A glutamate on a strand of this target, a TonB family protein from an unclassified Desulfovibrio, offered a binder both a negative charge and a backbone open to hydrogen bonding. It sat at the edge of a hydrophobic patch formed by strands and a neighboring helix. The binder was a 79-residue minibinder.

Target: GVPGGVVGGVVGGSTDVPATARNMALSKIVNAVERYKNYPKQARRIGAEGLAMLLVSVDAQGRVTVSSLQKSSGQASLDSATRELGEKLAGLDTGVRGAAFSVCVPVEYKLK

Starting binder: SKEEVEEALSKLAEAIKAGDEEKEEKYLKVLEGLSAEEVLKDILAFVEENPELASPKYDVSQLVNIILWSFVEYREKNQ

Modelled complex:
């Protein structure tokens, strides 16, 4: 299992948002990740792969505000691409209102 | 296939609740061809379609989290 000091892909900050609402927001965020993810050409050329995790903050109006790299992919170019992806998520409307929260979403760079 | 993924998620949820690490690995292997984003989307669809998995003692968010991080751990172990 995951050690208690490494929080899984669910909010560590707020308990006021129902789990179903967070799952709805997470679904919208992961769809946006798939749309905005950009596999750097140099990384693809050298066969670099990795799995990063983004921590995505959502305000009480349901909009993505900031994101940060929670878990490195292990490759600097992929981490940079993931941070750029996080910037593109800002302003995304998750449709979930009531309280601010955070979710963790995977971003994986895989060939084939 | 979609059916294979749904079955694997159902069996994985059962294995996690039972603490059966051998079965956990077996069903995580079924998912290994998917990206982590695809796995998360499939988990979310699965829990939405199976509300009985969220018993009064276990909330749906906890199950999603456990399955996702089990997959991440599996992926890193097998890279």

All structures and outcomes here came from computational prediction, and real binding may differ.

That glutamate was the target's E108. At the start of binder helix 3, A36 and E37 hydrogen-bonded to it. Farther along, the binder's L40 and L44 lay against the target helix, and K41 paired with target E34. From binder helix 4, L68, W69 and V72 covered the strands around target L51, M53 and P106, while R75 and E76 formed salt bridges with target E108 and K71, respectively. Every substitution below was made in the binder, and each mutant was compared with the parent, the best design up to that point.

The first mutant, E to G at position 32 with E to W at position 38, ranked far lower. The glutamates had only grazed target K110 and E34, so lost contacts hardly explained it, and the mutant could not be placed reliably. Glycine may have loosened helix 2, or tryptophan may have crowded the rim.

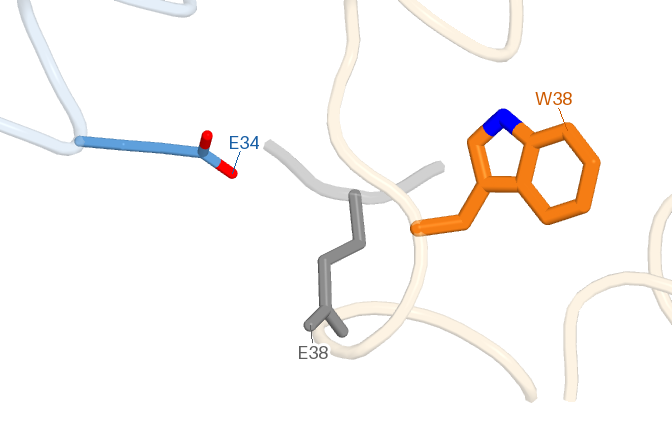
E to W at position 38 beside target E34, overlaid on the parent's pose, with the old side chain gray, the new one orange and target residues blue, as in the other close-ups. The close-ups each come from a single predicted structure, whose polar contacts are dashed; a bond that most other predictions lack is treated as absent in the text.

Combining E to L at position 38, L to V at 44, N to D at 65 and E to D at 76 was predicted to be very harmful. No dependable pose emerged. Binder L44 had rested on target N23, L26 and S27, N65 on target V10, and E76 on target K71. The shorter side chains at 44 and 76 may have fallen short of their partners.

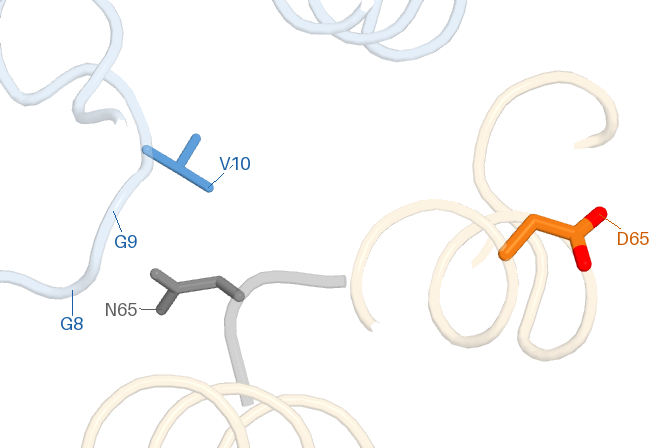
N to D at position 65, overlaid on the parent's pose near target G8, G9 and V10.

With S to N at position 35, A to G at 36, E to R at 37 and V to I at 47, predicted affinity decreased sharply. The binding mode became uncertain. Glycine removed the methyl group that had nestled against target L51 and P106, and arginine put a positive charge where binder E37 had paired with target K37. Either could have contributed.

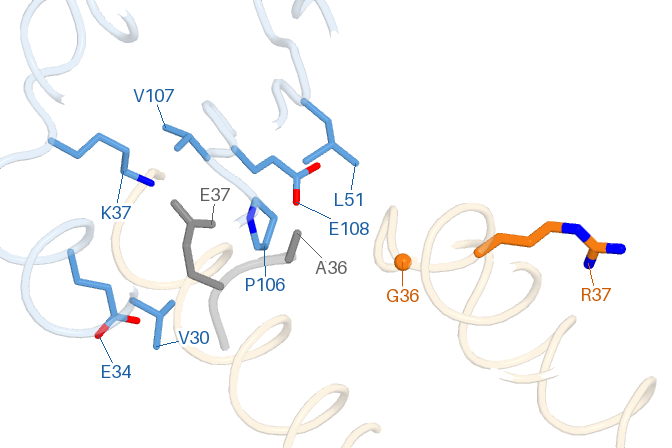
E to R at position 37 and A to G at 36, overlaid on the parent's pose near target K37, L51, P106 and E108.

A mutant with D to L at position 42 and S to A at 61 was predicted to bind more tightly. Position 42 had no lasting target contact either way, and A61 touched target A19 as serine had. Nearby, however, binder D59 and V60 now met A19 too, and D59 formed a salt bridge with target R22. Alanine and leucine both favor helices, which may have helped seat this region. Both substitutions were carried forward.

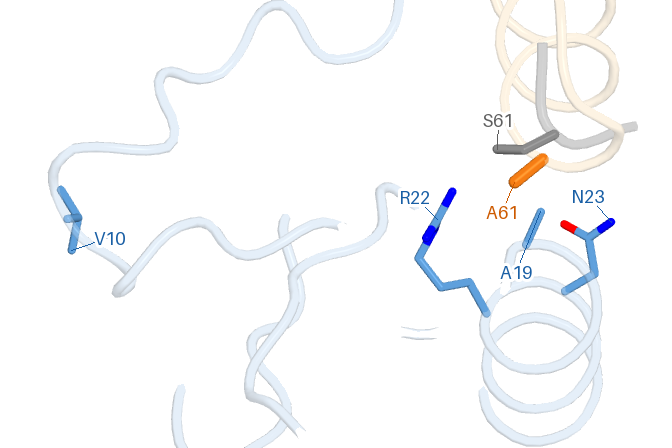
S to A at position 61, with target V10, A19, R22 and N23.

V to T at position 60 ranked higher. Valine had lain against target A19 and T20, with its backbone hydrogen-bonded to target N23. Threonine gave up that packing but had a hydrogen bond to N23. Its similar shape and added hydroxyl probably suited this polar spot at the start of helix 4. This mutant became the parent.

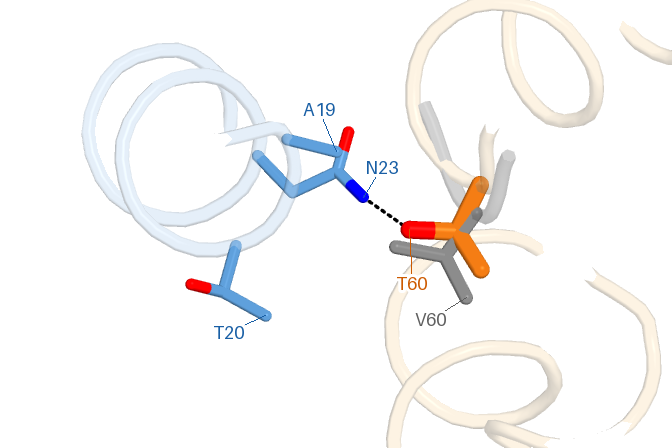
V to T at position 60, with target A19, T20 and N23.

E to V at position 37 was predicted to be harmless, though no improvement. Valine touched only target E34, losing the salt bridge to target K37 and the hydrogen bond to the target's E108 backbone. It also removed a negative charge from beside E108, so relief from repulsion may have offset those losses. The parent kept its glutamate.

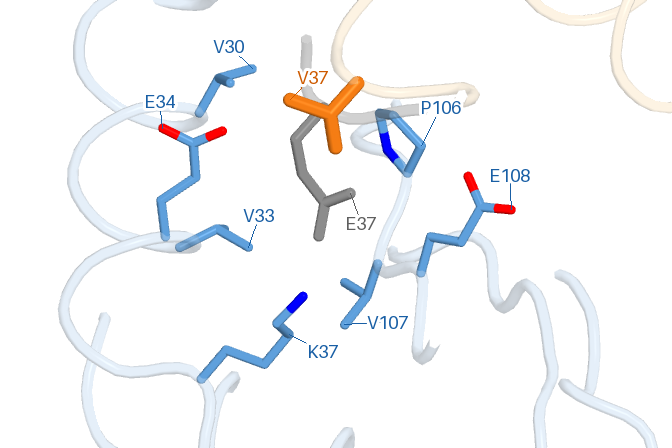
E to V at position 37, with target E34, K37, P106 and E108.

Together, D to W at position 59, A to Y at 61, V to L at 64 and E to W at 76 were predicted to destabilize the complex greatly. Binder W76 gained packing on target L51 and M53, but the salt bridges to target K71 and R22 disappeared, as did binder T60's bond to target N23. The new Y61 only skimmed target A19 and R22. The added bulk may have kept the start of helix 4 from settling.

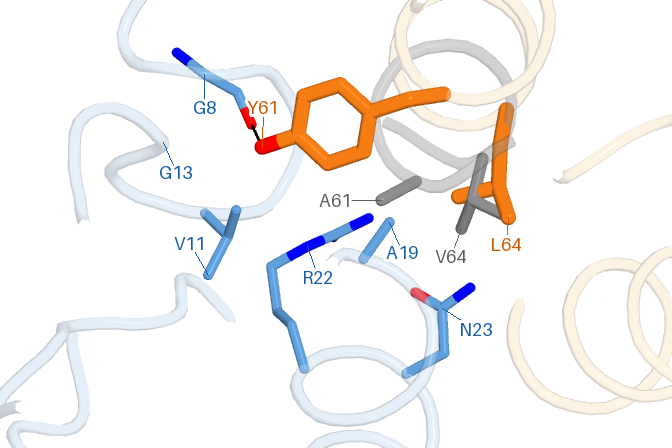
A to Y at position 61 and V to L at 64, with the old binder overlaid on the new pose near target A19, R22 and N23.

E to P at position 37 ranked far lower. No credible pose remained. Since valine had been tolerated, losing the glutamate's contacts was an unlikely explanation. Proline has a rigid ring and no backbone NH, and may have disturbed the start of helix 3 where it met the target strand.

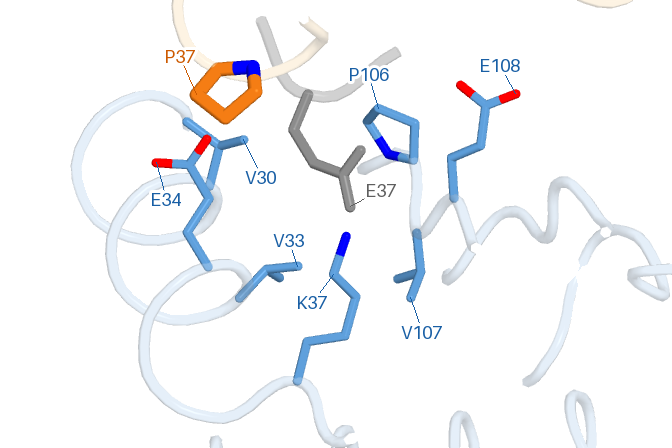
E to P at position 37, overlaid on the parent's pose near target P106, V107 and E108.

Predicted affinity decreased steeply for E to D at position 37, E to Q at 38, L to Q at 44 and R to G at 75. The complex could not be modelled with confidence. Glutamine made the contact with target L26 polar, while glycine removed binder R75's packing on target L51 and its salt bridge to target E108. The substitutions' separate shares were unknown.

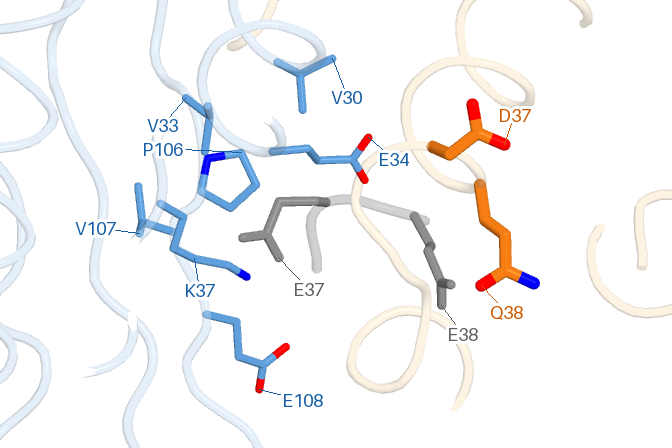
E to D at position 37 and E to Q at 38, overlaid on the parent's pose near target E34, K37 and E108.

A to R at position 36 was predicted to bind far more weakly. Alanine had fitted against target L51, P106 and E108, close enough for a backbone hydrogen bond. Arginine might have been expected to pair with E108, yet it yielded no reliable pose. Most likely the space was too small for it.

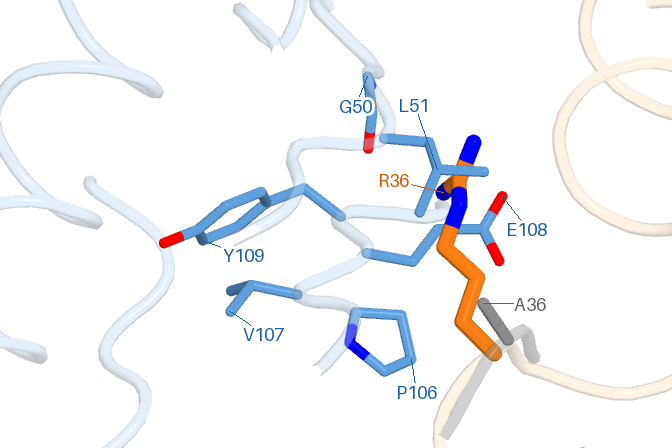
A to R at position 36, overlaid on the parent's pose near target L51, P106 and E108.

The combination of E to I at position 37, D to Y at 59, T to S at 60 and R to E at 75 was predicted to be highly harmful. Its placement was unresolved. The acids that had paired with target K37 and R22 were gone, and the charge reversal at 75 could have turned attraction to target E108 into repulsion.

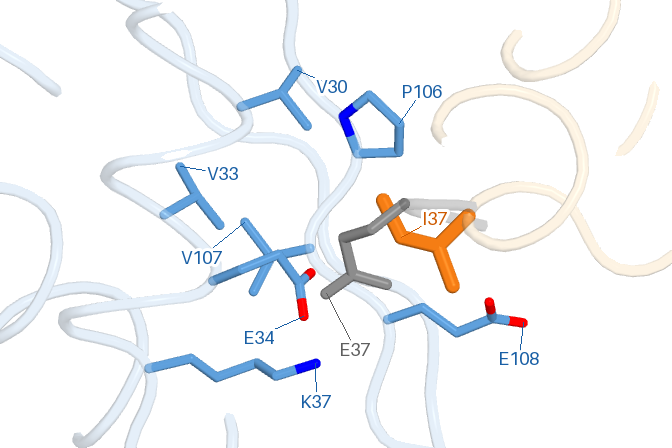
E to I at position 37, with target E34, K37 and E108.

A mutant carrying E to Y at position 32, L to I at 44, D to G at 59 and A to R at 61 ranked much lower. Binder I44 no longer reached target N23, and G59 lost the salt bridge to target R22. Binder R61 then set a positive charge beside R22, plausibly replacing attraction with repulsion.

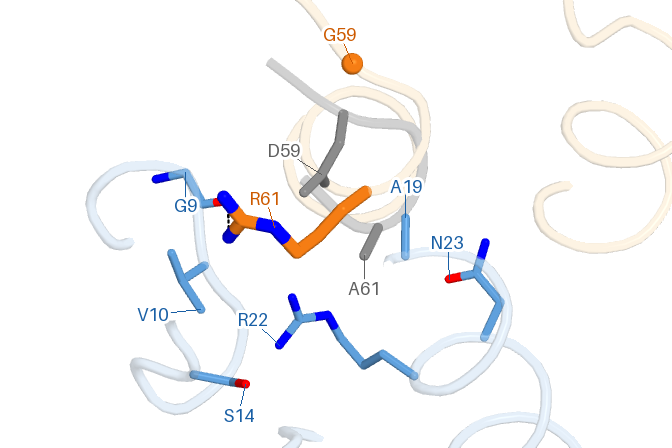
A to R at position 61 and D to G at 59, with target V10, A19 and R22.

Q to Y at position 62 was predicted to destabilize the complex severely. Glutamine had leaned on V10 in the target's glycine-rich loop, whereas tyrosine found no stable partner. Binder A36, L68 and W69 also lost packing on target E108, M53 and K71, respectively. That suggested a wider shift, though the local contacts did not reveal why.

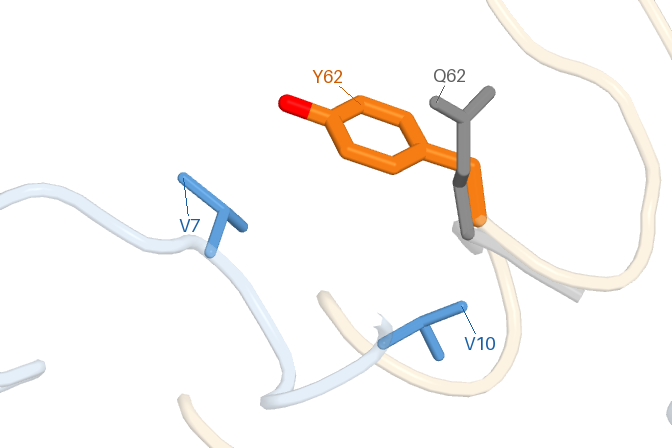
Q to Y at position 62, with target V7 and V10.

With D to S at position 59 and N to T at 65, predicted affinity decreased. Serine lost the salt bridge to target R22. Threonine lay against target L26, V30, V105 and P106, where asparagine had only brushed the glycine-rich loop and target C104. The binder had moved to a different pose, however, so these contacts were not simply added to the old interface.

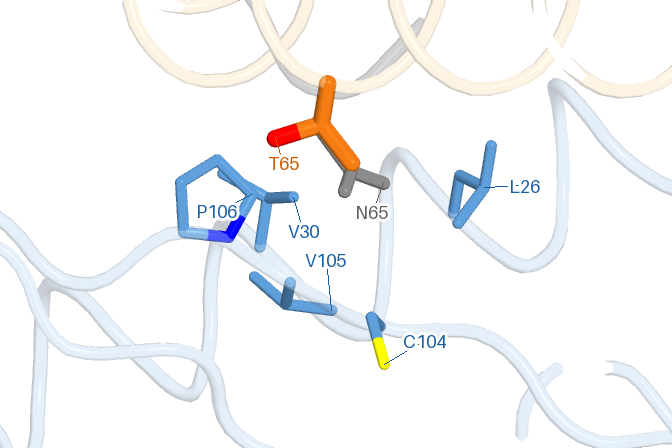
N to T at position 65, with the old binder overlaid on the new pose near target L26, V30, V105 and P106.

S to T at position 35, L to V at 53, N to Q at 65 and L to I at 68 were together predicted to be helpful. Binder Q65 lay against target V103 and C104 and hydrogen-bonded to the C104 backbone. Binder I68 kept target P106 but lost target M53, while positions 35 and 53 still made little or no contact. Glutamine's extra reach was a plausible, though unisolated, cause. The whole set passed into the parent.

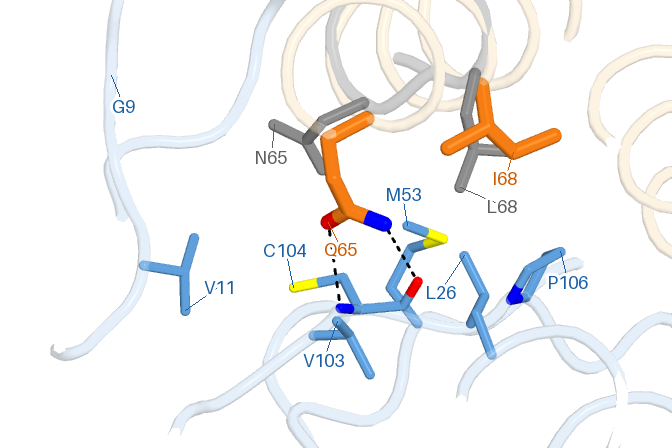
N to Q at position 65 and L to I at 68, with target M53, V103, C104 and P106.

E to S at position 73 with E to N at 76 left predicted affinity about the same. Binder E73 had scarcely met target G4, and N76 gave up the salt bridge to target K71. Exposed ion pairs compete with water, so this one may have been worth little. Neither substitution was kept.

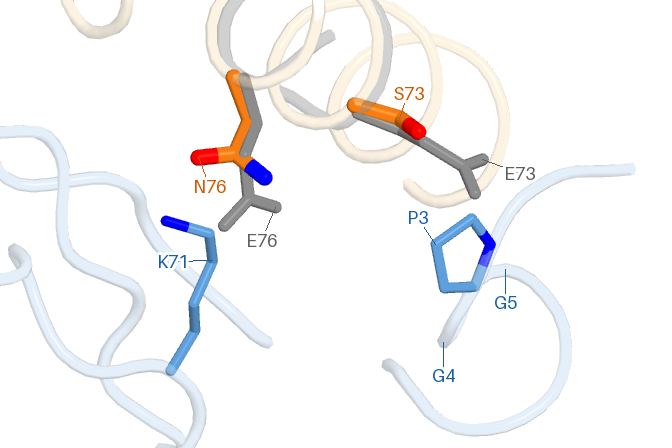
E to S at position 73 and E to N at 76, with target G4 and K71.

The mutant with L to Y at position 34, E to V at 37, V to Q at 64 and Q to E at 65 was predicted to bind more weakly. Binder Y34 made no lasting contact, V37 again lacked the glutamate's polar bonds, and Q64 gained packing on target L26. Binder E65 left target C104 and bonded to the target's G9 backbone instead. Unlike glutamine, a charged glutamate side chain cannot donate a hydrogen bond, which may have mattered at the strand.

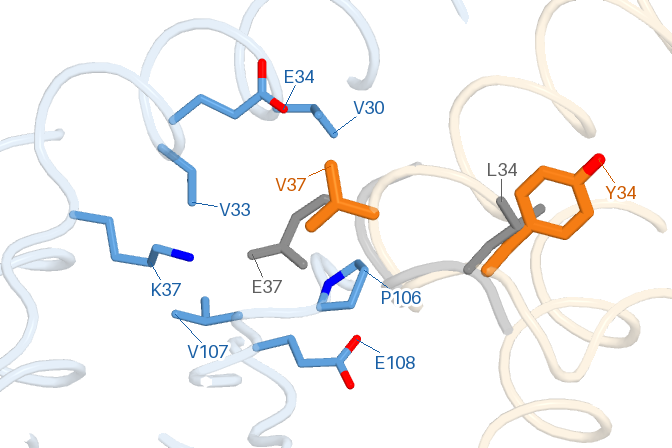
E to V at position 37 and L to Y at 34, with target E34, K37, P106 and E108.

L to F at position 44 ranked lower. Phenylalanine touched the same target residues, N23, L26 and S27, but binder L40 lost target L26, and binder E37 lost target V30 and V107. The larger ring probably propped helix 3 away from the surface.

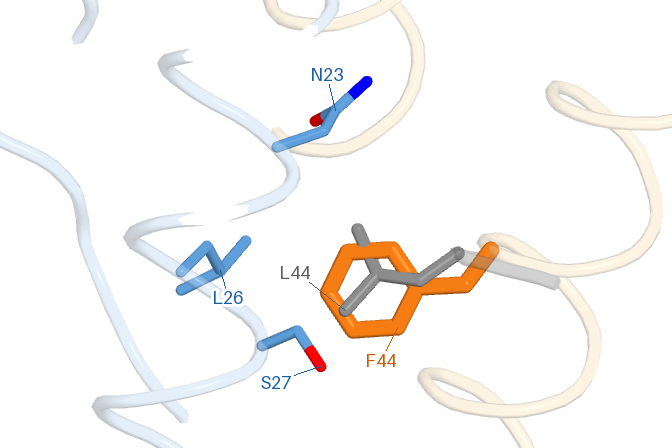
L to F at position 44, with target N23, L26 and S27.

V to T at position 72 was predicted to be neutral. Threonine kept valine's contacts with target L51 and K71 but not M53. A similar shape apparently sufficed here, and the parent retained valine.

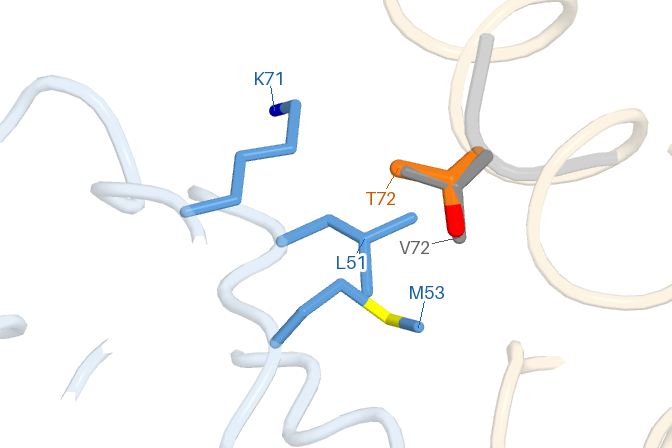
V to T at position 72, with target L51, M53 and K71.

The best design overall carried T35, L42, V53, T60, A61, Q65 and I68. It ranked far higher than the starting binder, and its interface was predicted with confidence.

Final binder: SKEEVEEALSKLAEAIKAGDEEKEEKYLKVLEGLTAEEVLKLILAFVEENPEVASPKYDTAQLVQIIIWSFVEYREKNQ

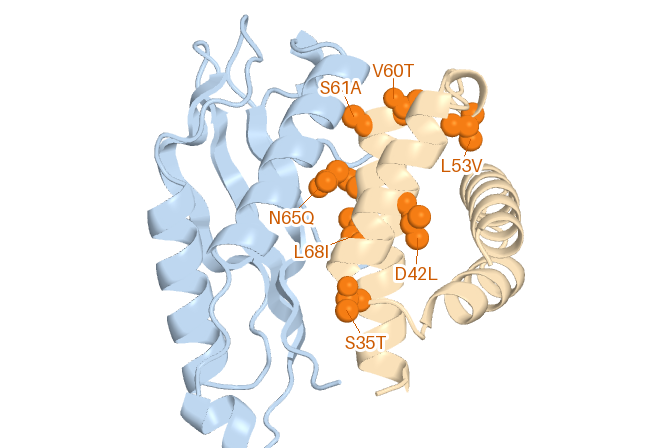
The whole final complex, with the target pale blue, the binder pale orange and side chains that differ from the start as orange spheres.

The predictions favored a binder with closely fitted side chains and well-placed hydrogen bonds. On helix 3, that meant a small residue at 36 against target L51, P106 and E108, and leucine at 44 along the target helix. Binder L40, K41 and W69 also carried the modelled interface but were never varied. Around the start of helix 4, the preferred designs had an acid at 59 for target R22, threonine at 60 for target N23, alanine at 61 and glutamine at 62. Farther along, they had glutamine at 65 for the target's C104 backbone, an aliphatic residue at 68 over target P106, and arginine at 75 for target E108. Support for 59, 61, 65, 68 and 75 came only from combined substitutions. Valine was tolerated at 37, asparagine at 76 and threonine at 72.

The predictions argued most directly against arginine at 36, proline at 37, phenylalanine at 44 and tyrosine at 62. More tentatively, they disfavored bulk at 61, a positive charge beside target R22, and an acid at 65 or 75.